The binder covers a mostly helical face of a bacterial DinB-like domain-containing protein, along with the loops that border it. It is an 81-residue minibinder that meets this surface through its first and third helices and several loop segments. The structures and binding effects here are model predictions, so experiments could show something different.

Target sequence: MNEVERILDQLKRAFEGNAWHGPAVEEVLADVTAEQAAAKPIPDAHSIWELTLHIAAWESAGTRRLRGDRAQLTPEEDYPPVTDTSEAAWQETRNHLERTHEEFQQEISKLQDSQLDEPVLESMSSVYRTLHGIIQHDLYHAGQIAILKKAF

Starting binder sequence: PPDIIDTFKNPEDLLELLYAQFQAYYSASGDDPDFPNFPDNPFSFEEFDELFSKFDDLDDGETDDLKPLVDELLYLLLVDP

Co-folded model of the target and the binder:
Amino acid sequence: MNEVERILDQLKRAFEGNAWHGPAVEEVLADVTAEQAAAKPIPDAHSIWELTLHIAAWESAGTRRLRGDRAQLTPEEDYPPVTDTSEAAWQETRNHLERTHEEFQQEISKLQDSQLDEPVLESMSSVYRTLHGIIQHDLYHAGQIAILKKAF
Amino acid sequence: PPDIIDTFKNPEDLLELLYAQFQAYYSASGDDPDFPNFPDNPFSFEEFDELFSKFDDLDDGETDDLKPLVDELLYLLLVDP
Repeated sequence: MNEVERILDQLKRAFEGNAWHGPAVEEVLADVTAEQAAAKPIPDAHSIWELTLHIAAWESAGTRRLRGDRAQLTPEEDYPPVTDTSEAAWQETRNHLERTHEEFQQEISKLQDSQLDEPVLESMSSVYRTLHGIIQHDLYHAGQIAILKKAF
Repeated sequence: PPDIIDTFKNPEDLLELLYAQFQAYYSASGDDPDFPNFPDNPFSFEEFDELFSKFDDLDDGETDDLKPLVDELLYLLLVDP
């Protein structure tokens, strides 16, 4: 496997399952209801729903940067507000997350190993650091979600 | 406001999750300006490993002695941006 394929394997493990540490993003969300996702059992912490949208936002930022958009997220892009808390809205959030992840994998698959040490865009971190950073970000927030689930 | 740990009925069930989260945090490179900020960790790896060693030695009813440290870690991992 080349290095791009190794990175894709790590992203897939962090998101879909078989992660090195803790549960993957899809695994922690599988049994979460809209009510649980919207709840704030710790008022100063983000809800599971907010964290889910935040994970999607940074995978989307990864895709956008690979396409030439610097994707410097505003606070509302970083943590999008949750207004509709219905089960249908939660399912749409889950579908959005899945589509975002699929798109990110597709963009990564277009890379050559020679691009990994180049800045993702001018004056930014390398492609390598950007991709591994998002993988680590997915795992970190999946861990937060796993902890929050224990409050129910 | 009440301590964060009081939100959880069985704080001993958090032990493996906290350990996994702490190990993931030490594996991350958090000093890159293009990445999301990760919180600063107030514990060295040795201090954290010692904390979990003490949990392994305790019965379920004895975890109350370590609750302030667990609460501090929960704040770091869940509240501190």

Each mutant carries two binder substitutions and is compared with the working design, the best one up to that point.

## Mutant 1: P39L and L78A

The predicted binding outcome for P39L with L78A, against the starting design, is a large loss. Binder L78, in helix 3, packs against target Q144, I147 and L148, while loop residue P39 only grazes target Y140. The mutant cannot be placed on the target with confidence. Alanine would give up most of the leucine's nonpolar contact, a plausible cause, though replacing the proline may also loosen its loop.

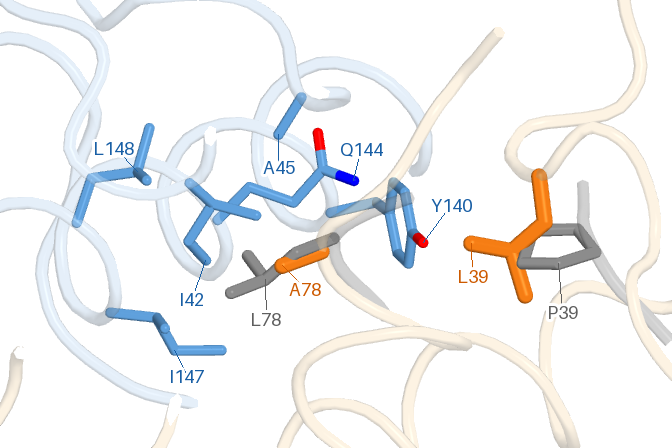
Binder L78A and P39L with target Y140, Q144, I147 and L148, with old side chains in gray, new ones in orange and target residues in blue. These views use one predicted model apiece and draw its polar contacts as dashes; the text goes by what most predictions agree on, which may be fewer bonds.

## Mutant 2: L74N and L77N

As far as binding the target goes, L74N with L77N is predicted to be strongly detrimental. Both sit in helix 3, where L74 brushes target I147 and the backbone of L77 hydrogen-bonds to target Y140 and Q144. No reliable binding mode emerges. Asparagine keeps those backbone atoms, but it is polar and a poor helix former, so it may unsettle the structure that positions them.

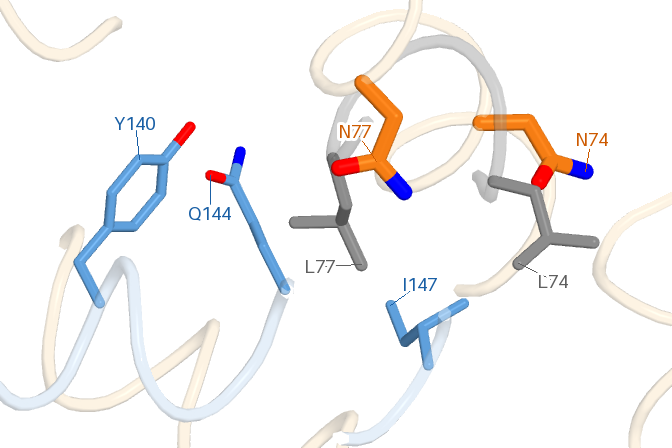
Binder L77N and L74N beside target Y140, Q144 and I147.

## Mutant 3: A28V and L78K

Relative to the working design, A28V with L78K probably binds far worse, according to the prediction. A28, in helix 1, has only a glancing contact with target Q136, and the mutant's placement is uncertain. Lysine at 78 would bring a charge against target I147 and L148. Together with mutant 1, this suggests that the patch needs a sizeable nonpolar partner, although neither mutant changes L78 alone.

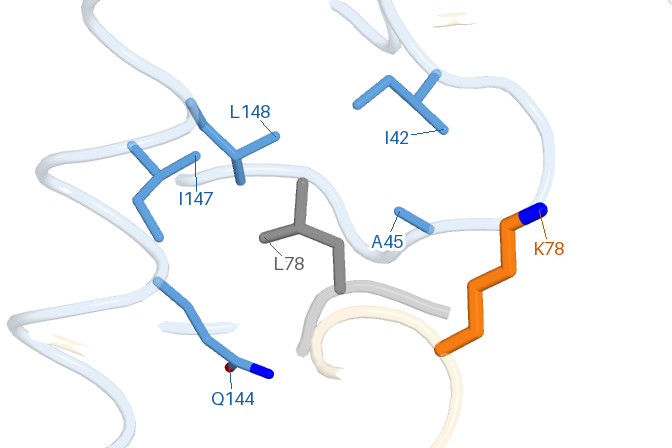
Binder L78K, overlaid on the earlier design's pose, near target Q144, I147 and L148.

## Mutant 4: L17F and S27H

Versus the working design, L17F with S27H is predicted to bind much worse. In helix 1, L17 rests on target A146, I147 and K150, and S27 lies at the edge of target Q136. The mutant has no dependable docked structure. Phenylalanine is still hydrophobic, but its rigid ring may not fit where leucine does, and histidine adds bulk of its own.

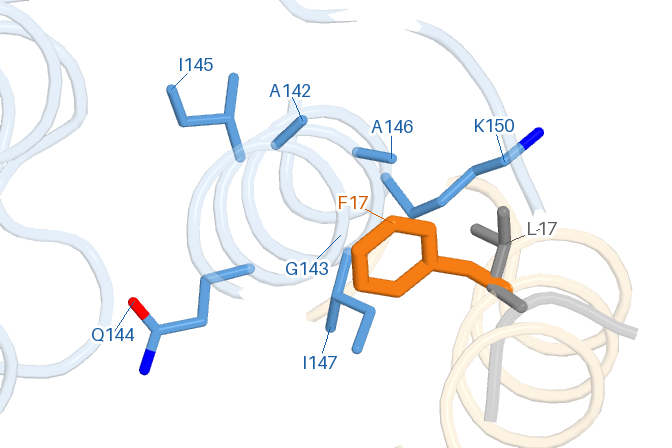
Binder L17F, overlaid on the earlier design's pose, near target G143, A146, I147 and K150.

## Mutant 5: F35Y and L76F

With the working design as the point of comparison, the computed binding outcome for F35Y with L76F is a wash. Binder loop residue F35 packs on target T130 and G133. Tyrosine keeps the G133 packing and hydrogen-bonds to that residue's backbone, but gives up T130, perhaps an even trade. Position 76, in helix 3, makes no lasting target contact with either side chain. The starting design remains the working design.

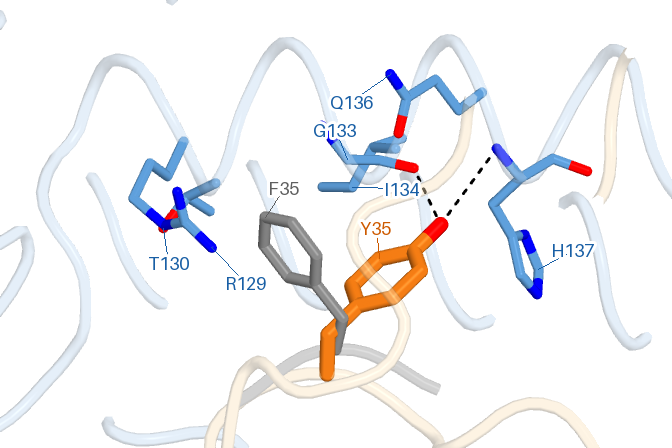
Binder F35Y beside target T130 and G133.

## Mutant 6: F8Y and Y25M

For binding the target, F8Y with Y25M is predicted to be beneficial. Binder F8, in the N-terminal loop, nestles among target I42, I147, K150 and A151. Tyrosine preserves all of that packing and adds a hydrogen bond to the backbone of I147. In helix 1, Y25 has no stable target contact, whereas the more flexible methionine settles on target Y140.

Elsewhere, the binder's S29 backbone bonds to target Q136, and binder F35 and F38 gain packing on target W58 and Q136, respectively. Either substitution could account for the gain, and both enter the working design.

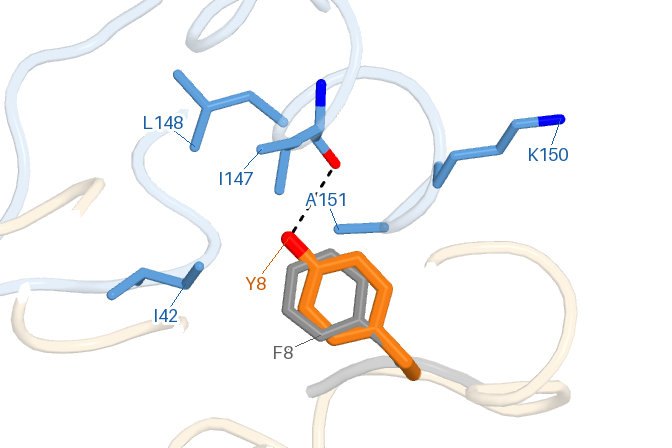
Binder F8Y among target I42, I147, K150 and A151.

## Mutant 7: Q23N and A24I

Relative to the working design, Q23N with A24I probably binds better in the model. Both lie in helix 1. A24 makes no sustained target contact, but the larger isoleucine reaches target L139 and Y140. Shortening Q23 to asparagine exchanges a hydrogen bond to target H21 for packing against it. The added hydrophobic contact is the likelier source of the gain, though the pair is not separated. Both substitutions are carried forward.

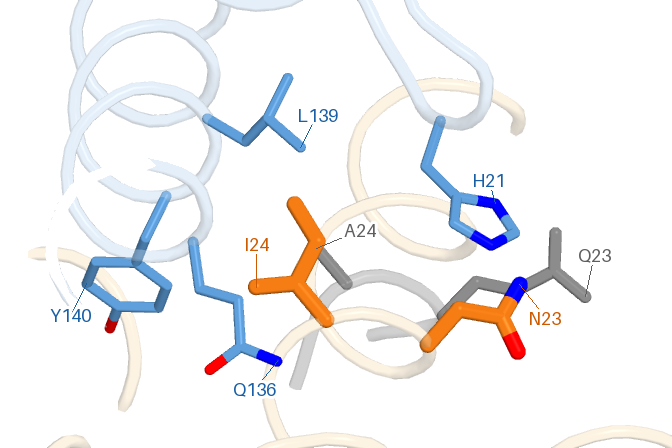
Binder A24I and Q23N beside target H21, L139 and Y140.

## Mutant 8: D13P and N23D

Versus the working design, D13P with N23D is expected to bind far worse. D13 loses its marginal contact with target K150 on becoming proline, and aspartate at 23 only skims target H21, where asparagine packs. These small contact changes hardly explain so large a drop. Proline lacks a backbone NH and may distort helix 1, which carries much of the interface.

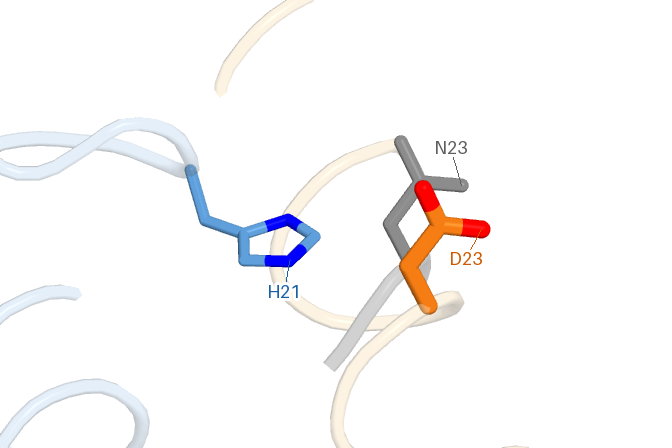
Binder N23D beside target H21.

## Mutant 9: I4Y and A28E

The predicted binding outcome for I4Y with A28E, compared with the working design, is a loss. In the N-terminal loop, tyrosine keeps the packing of I4 on target I42 and adds a hydrogen bond to target D44. Glutamate at 28 makes fuller contact with target Q136, and binder T7 picks up target I42. However, binder Y8 loses target I42 and binder N23 loses target H21. The local gains may come at the expense of existing packing.

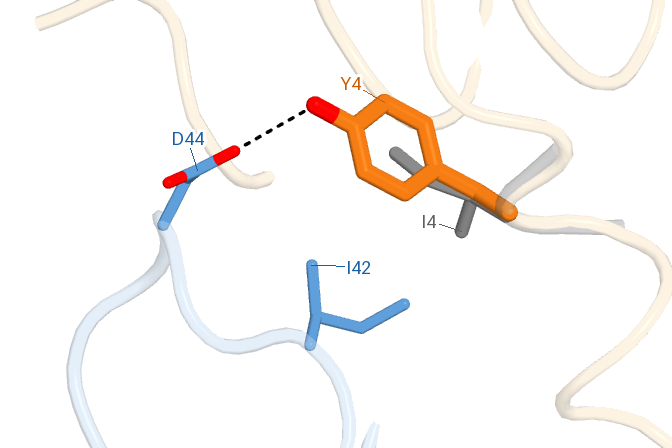
Binder I4Y beside target I42 and D44.

## Mutant 10: I4L and D32S

As far as binding goes, I4L with D32S is predicted to be detrimental. Leucine, branched differently from isoleucine, keeps only a faint contact with target I42. Binder loop residue D32 hydrogen-bonds to target S125 and forms a salt bridge with target R129, whereas the short, neutral serine scarcely reaches either. Both sites give up contacts with nothing in return, so either could explain the decline.

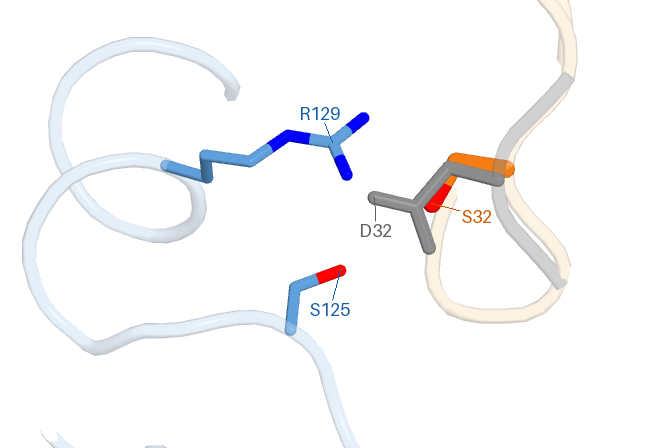
Binder D32S beside target S125 and R129.

## Mutant 11: D32K and P33Y

Relative to the working design, D32K with P33Y is modelled as a probable improvement in binding. P33 has no persistent target contact, while tyrosine lays its ring against target Y128, H132 and Q136. Lysine at 32 surrenders the aspartate's salt bridge and S125 bond, but the backbones of binder residues 31, 32 and 33 now all hydrogen-bond to target R129.

Binder S27 also gains a hydrogen bond to target Q136. Binder D34 loses its contacts with target R65, M124 and the S125 backbone, and gains packing on S125. The loop appears to reseat, with new contacts compensating for the lost salt bridge as they do not in mutant 10. Both substitutions join the working design.

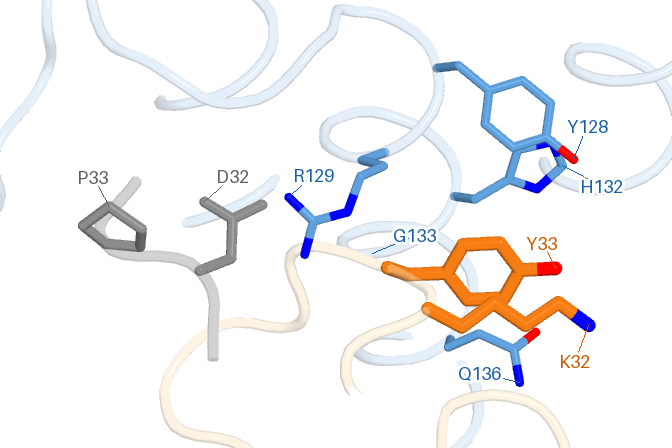
Binder P33Y and D32K, with the old binder overlaid on the new pose, near target Y128, R129, H132 and Q136.

## Mutant 12: S27E and N37E

Versus the working design, S27E with N37E is predicted to bind worse. Glutamate at 27 loses the serine's hydrogen bond to target Q136. Binder loop residue N37 hydrogen-bonds to target D78, and glutamate instead sets a negative charge near that aspartate, which is likely repulsive. The binder's Y33 backbone also releases target R129, although binder F35 gains packing on target G133.

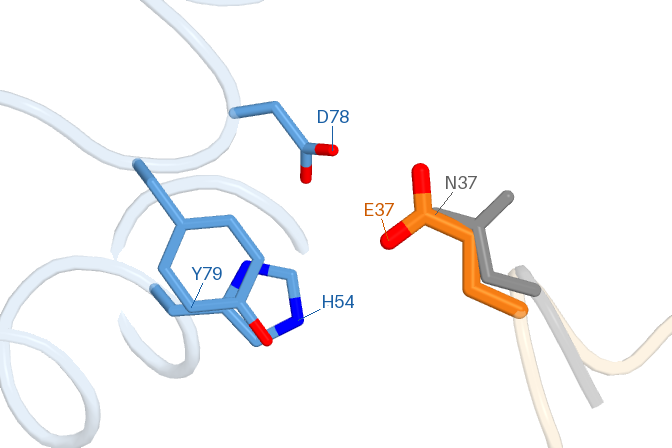
Binder N37E near target H54, D78 and Y79.

## Mutant 13: I24V and L77D

Against the working design, the computed binding outcome for I24V with L77D is a large loss. No trustworthy pose is found. Valine would offer target L139 and Y140 a little less nonpolar surface. Aspartate is the more drastic change and, like asparagine in mutant 2, may disturb the part of helix 3 whose backbone bonds to target Y140 and Q144.

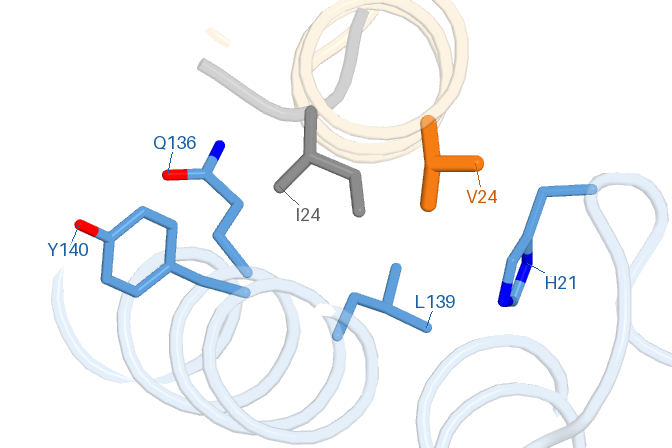
Binder I24V beside target L139 and Y140.

## Mutant 14: L17W and Y33M

In terms of binding, L17W with Y33M is expected to be highly detrimental. The prediction does not settle on a convincing complex. Tryptophan is even bulkier than the phenylalanine of mutant 4, consistent with limited room against target A146, I147 and K150. Methionine also removes the ring that covers target Y128, H132 and Q136, so the blame may be shared.

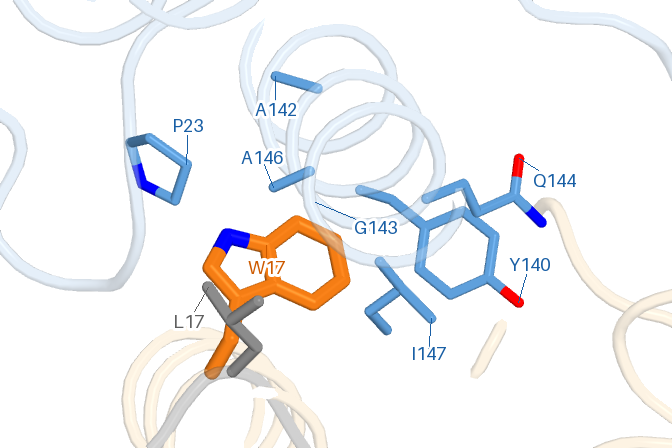
Binder L17W, overlaid on the earlier design's pose, near target G143, A146 and I147.

## Mutant 15: I24R and L78R

Relative to the working design, I24R with L78R probably binds far worse, as computed. Again the binder's position is unresolved. Each substitution replaces a hydrophobic contact with a long, charged side chain, at target L139 and Y140 for position 24 and at target I147 and L148 for position 78. Both patches seem poorly suited to burying a charge.

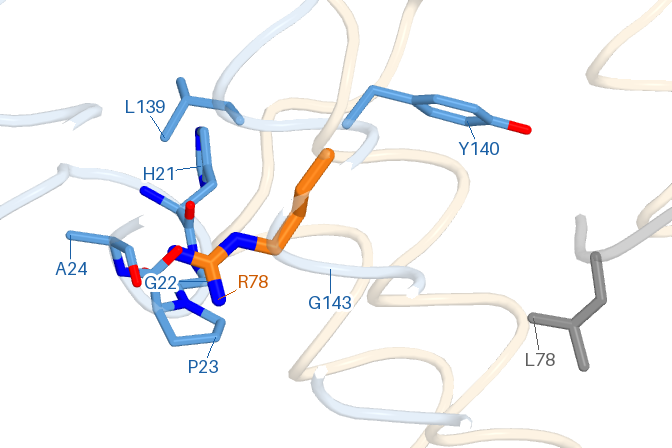
Binder L78R, overlaid on the earlier design's pose, with target H21, P23, L139 and Y140 drawn.

## Mutant 16: Y33F and F35H

Versus the working design, Y33F with F35H is predicted to bind much worse. Phenylalanine at 33 holds none of the tyrosine's target contacts. F35, which now packs on target Q136, H137 and Y140, keeps only Y140 as the smaller, more polar histidine.

Binder I24, S27 and D31 also lose their respective contacts with target Y140, Q136 and R129, while binder D80 gains a hydrogen bond to target H46. The loop seems to shift as a whole, so the loss cannot be pinned on the missing hydroxyl.

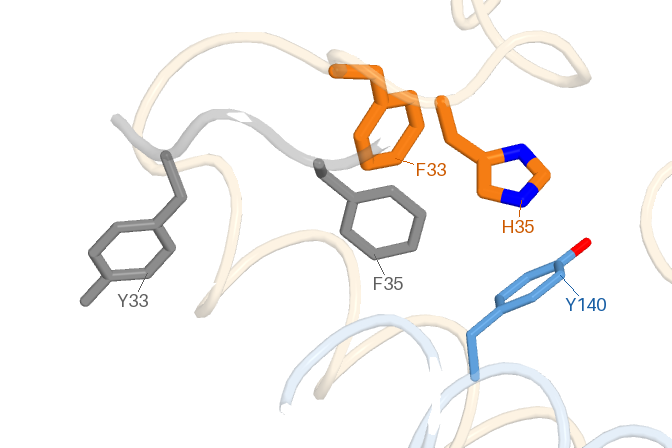
Binder F35H and Y33F, with the old binder overlaid on the new pose, near target Y140.

## The final design

Mutant 11 is the best overall, carrying F8Y, Q23N, A24I, Y25M, D32K and P33Y. It has a confidently modelled interface and is predicted to bind far better than the starting design.

Final binder sequence: PPDIIDTYKNPEDLLELLYAQFNIMYSASGDKYDFPNFPDNPFSFEEFDELFSKFDDLDDGETDDLKPLVDELLYLLLVDP

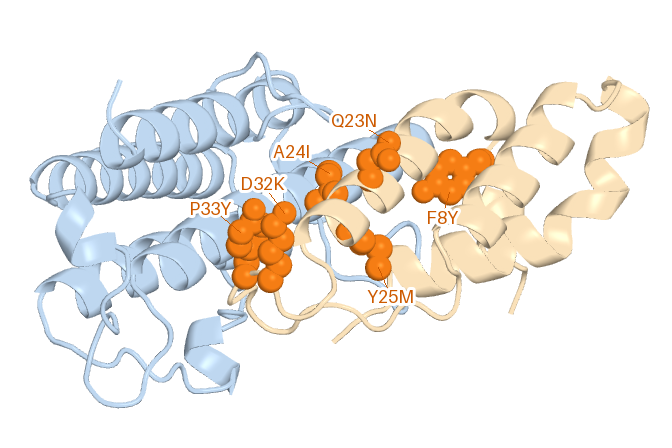
The whole final complex, with the target in pale blue, the binder in pale orange and side chains that differ from the start as orange spheres.

## What this target wants

The predictions favor hydrophobic coverage of the target helix bearing L139, Y140, A146, I147 and L148. The binder supplies leucines at 17 and 78, isoleucine at 24 and methionine at 25. Tyrosine at 8 combines packing with a bond to the target backbone, isoleucine at 4 covers target I42, and leucine at 77 presents its backbone to target Y140 and Q144.

In the binder's central loop, they favor tyrosine at 33, a large aromatic ring at 35 and backbone hydrogen bonds to target R129, which can apparently stand in for the salt bridge from position 32. Neutral polar side chains suit binder positions 23, 27 and 37, facing target H21, Q136 and D78.

Because substitutions come in pairs, the cautions are inferences. The predictions disfavor aromatic bulk at binder position 17, small or charged residues at 78, polar residues at 77, proline in helix 1, arginine at 24 and a negative charge facing target D78.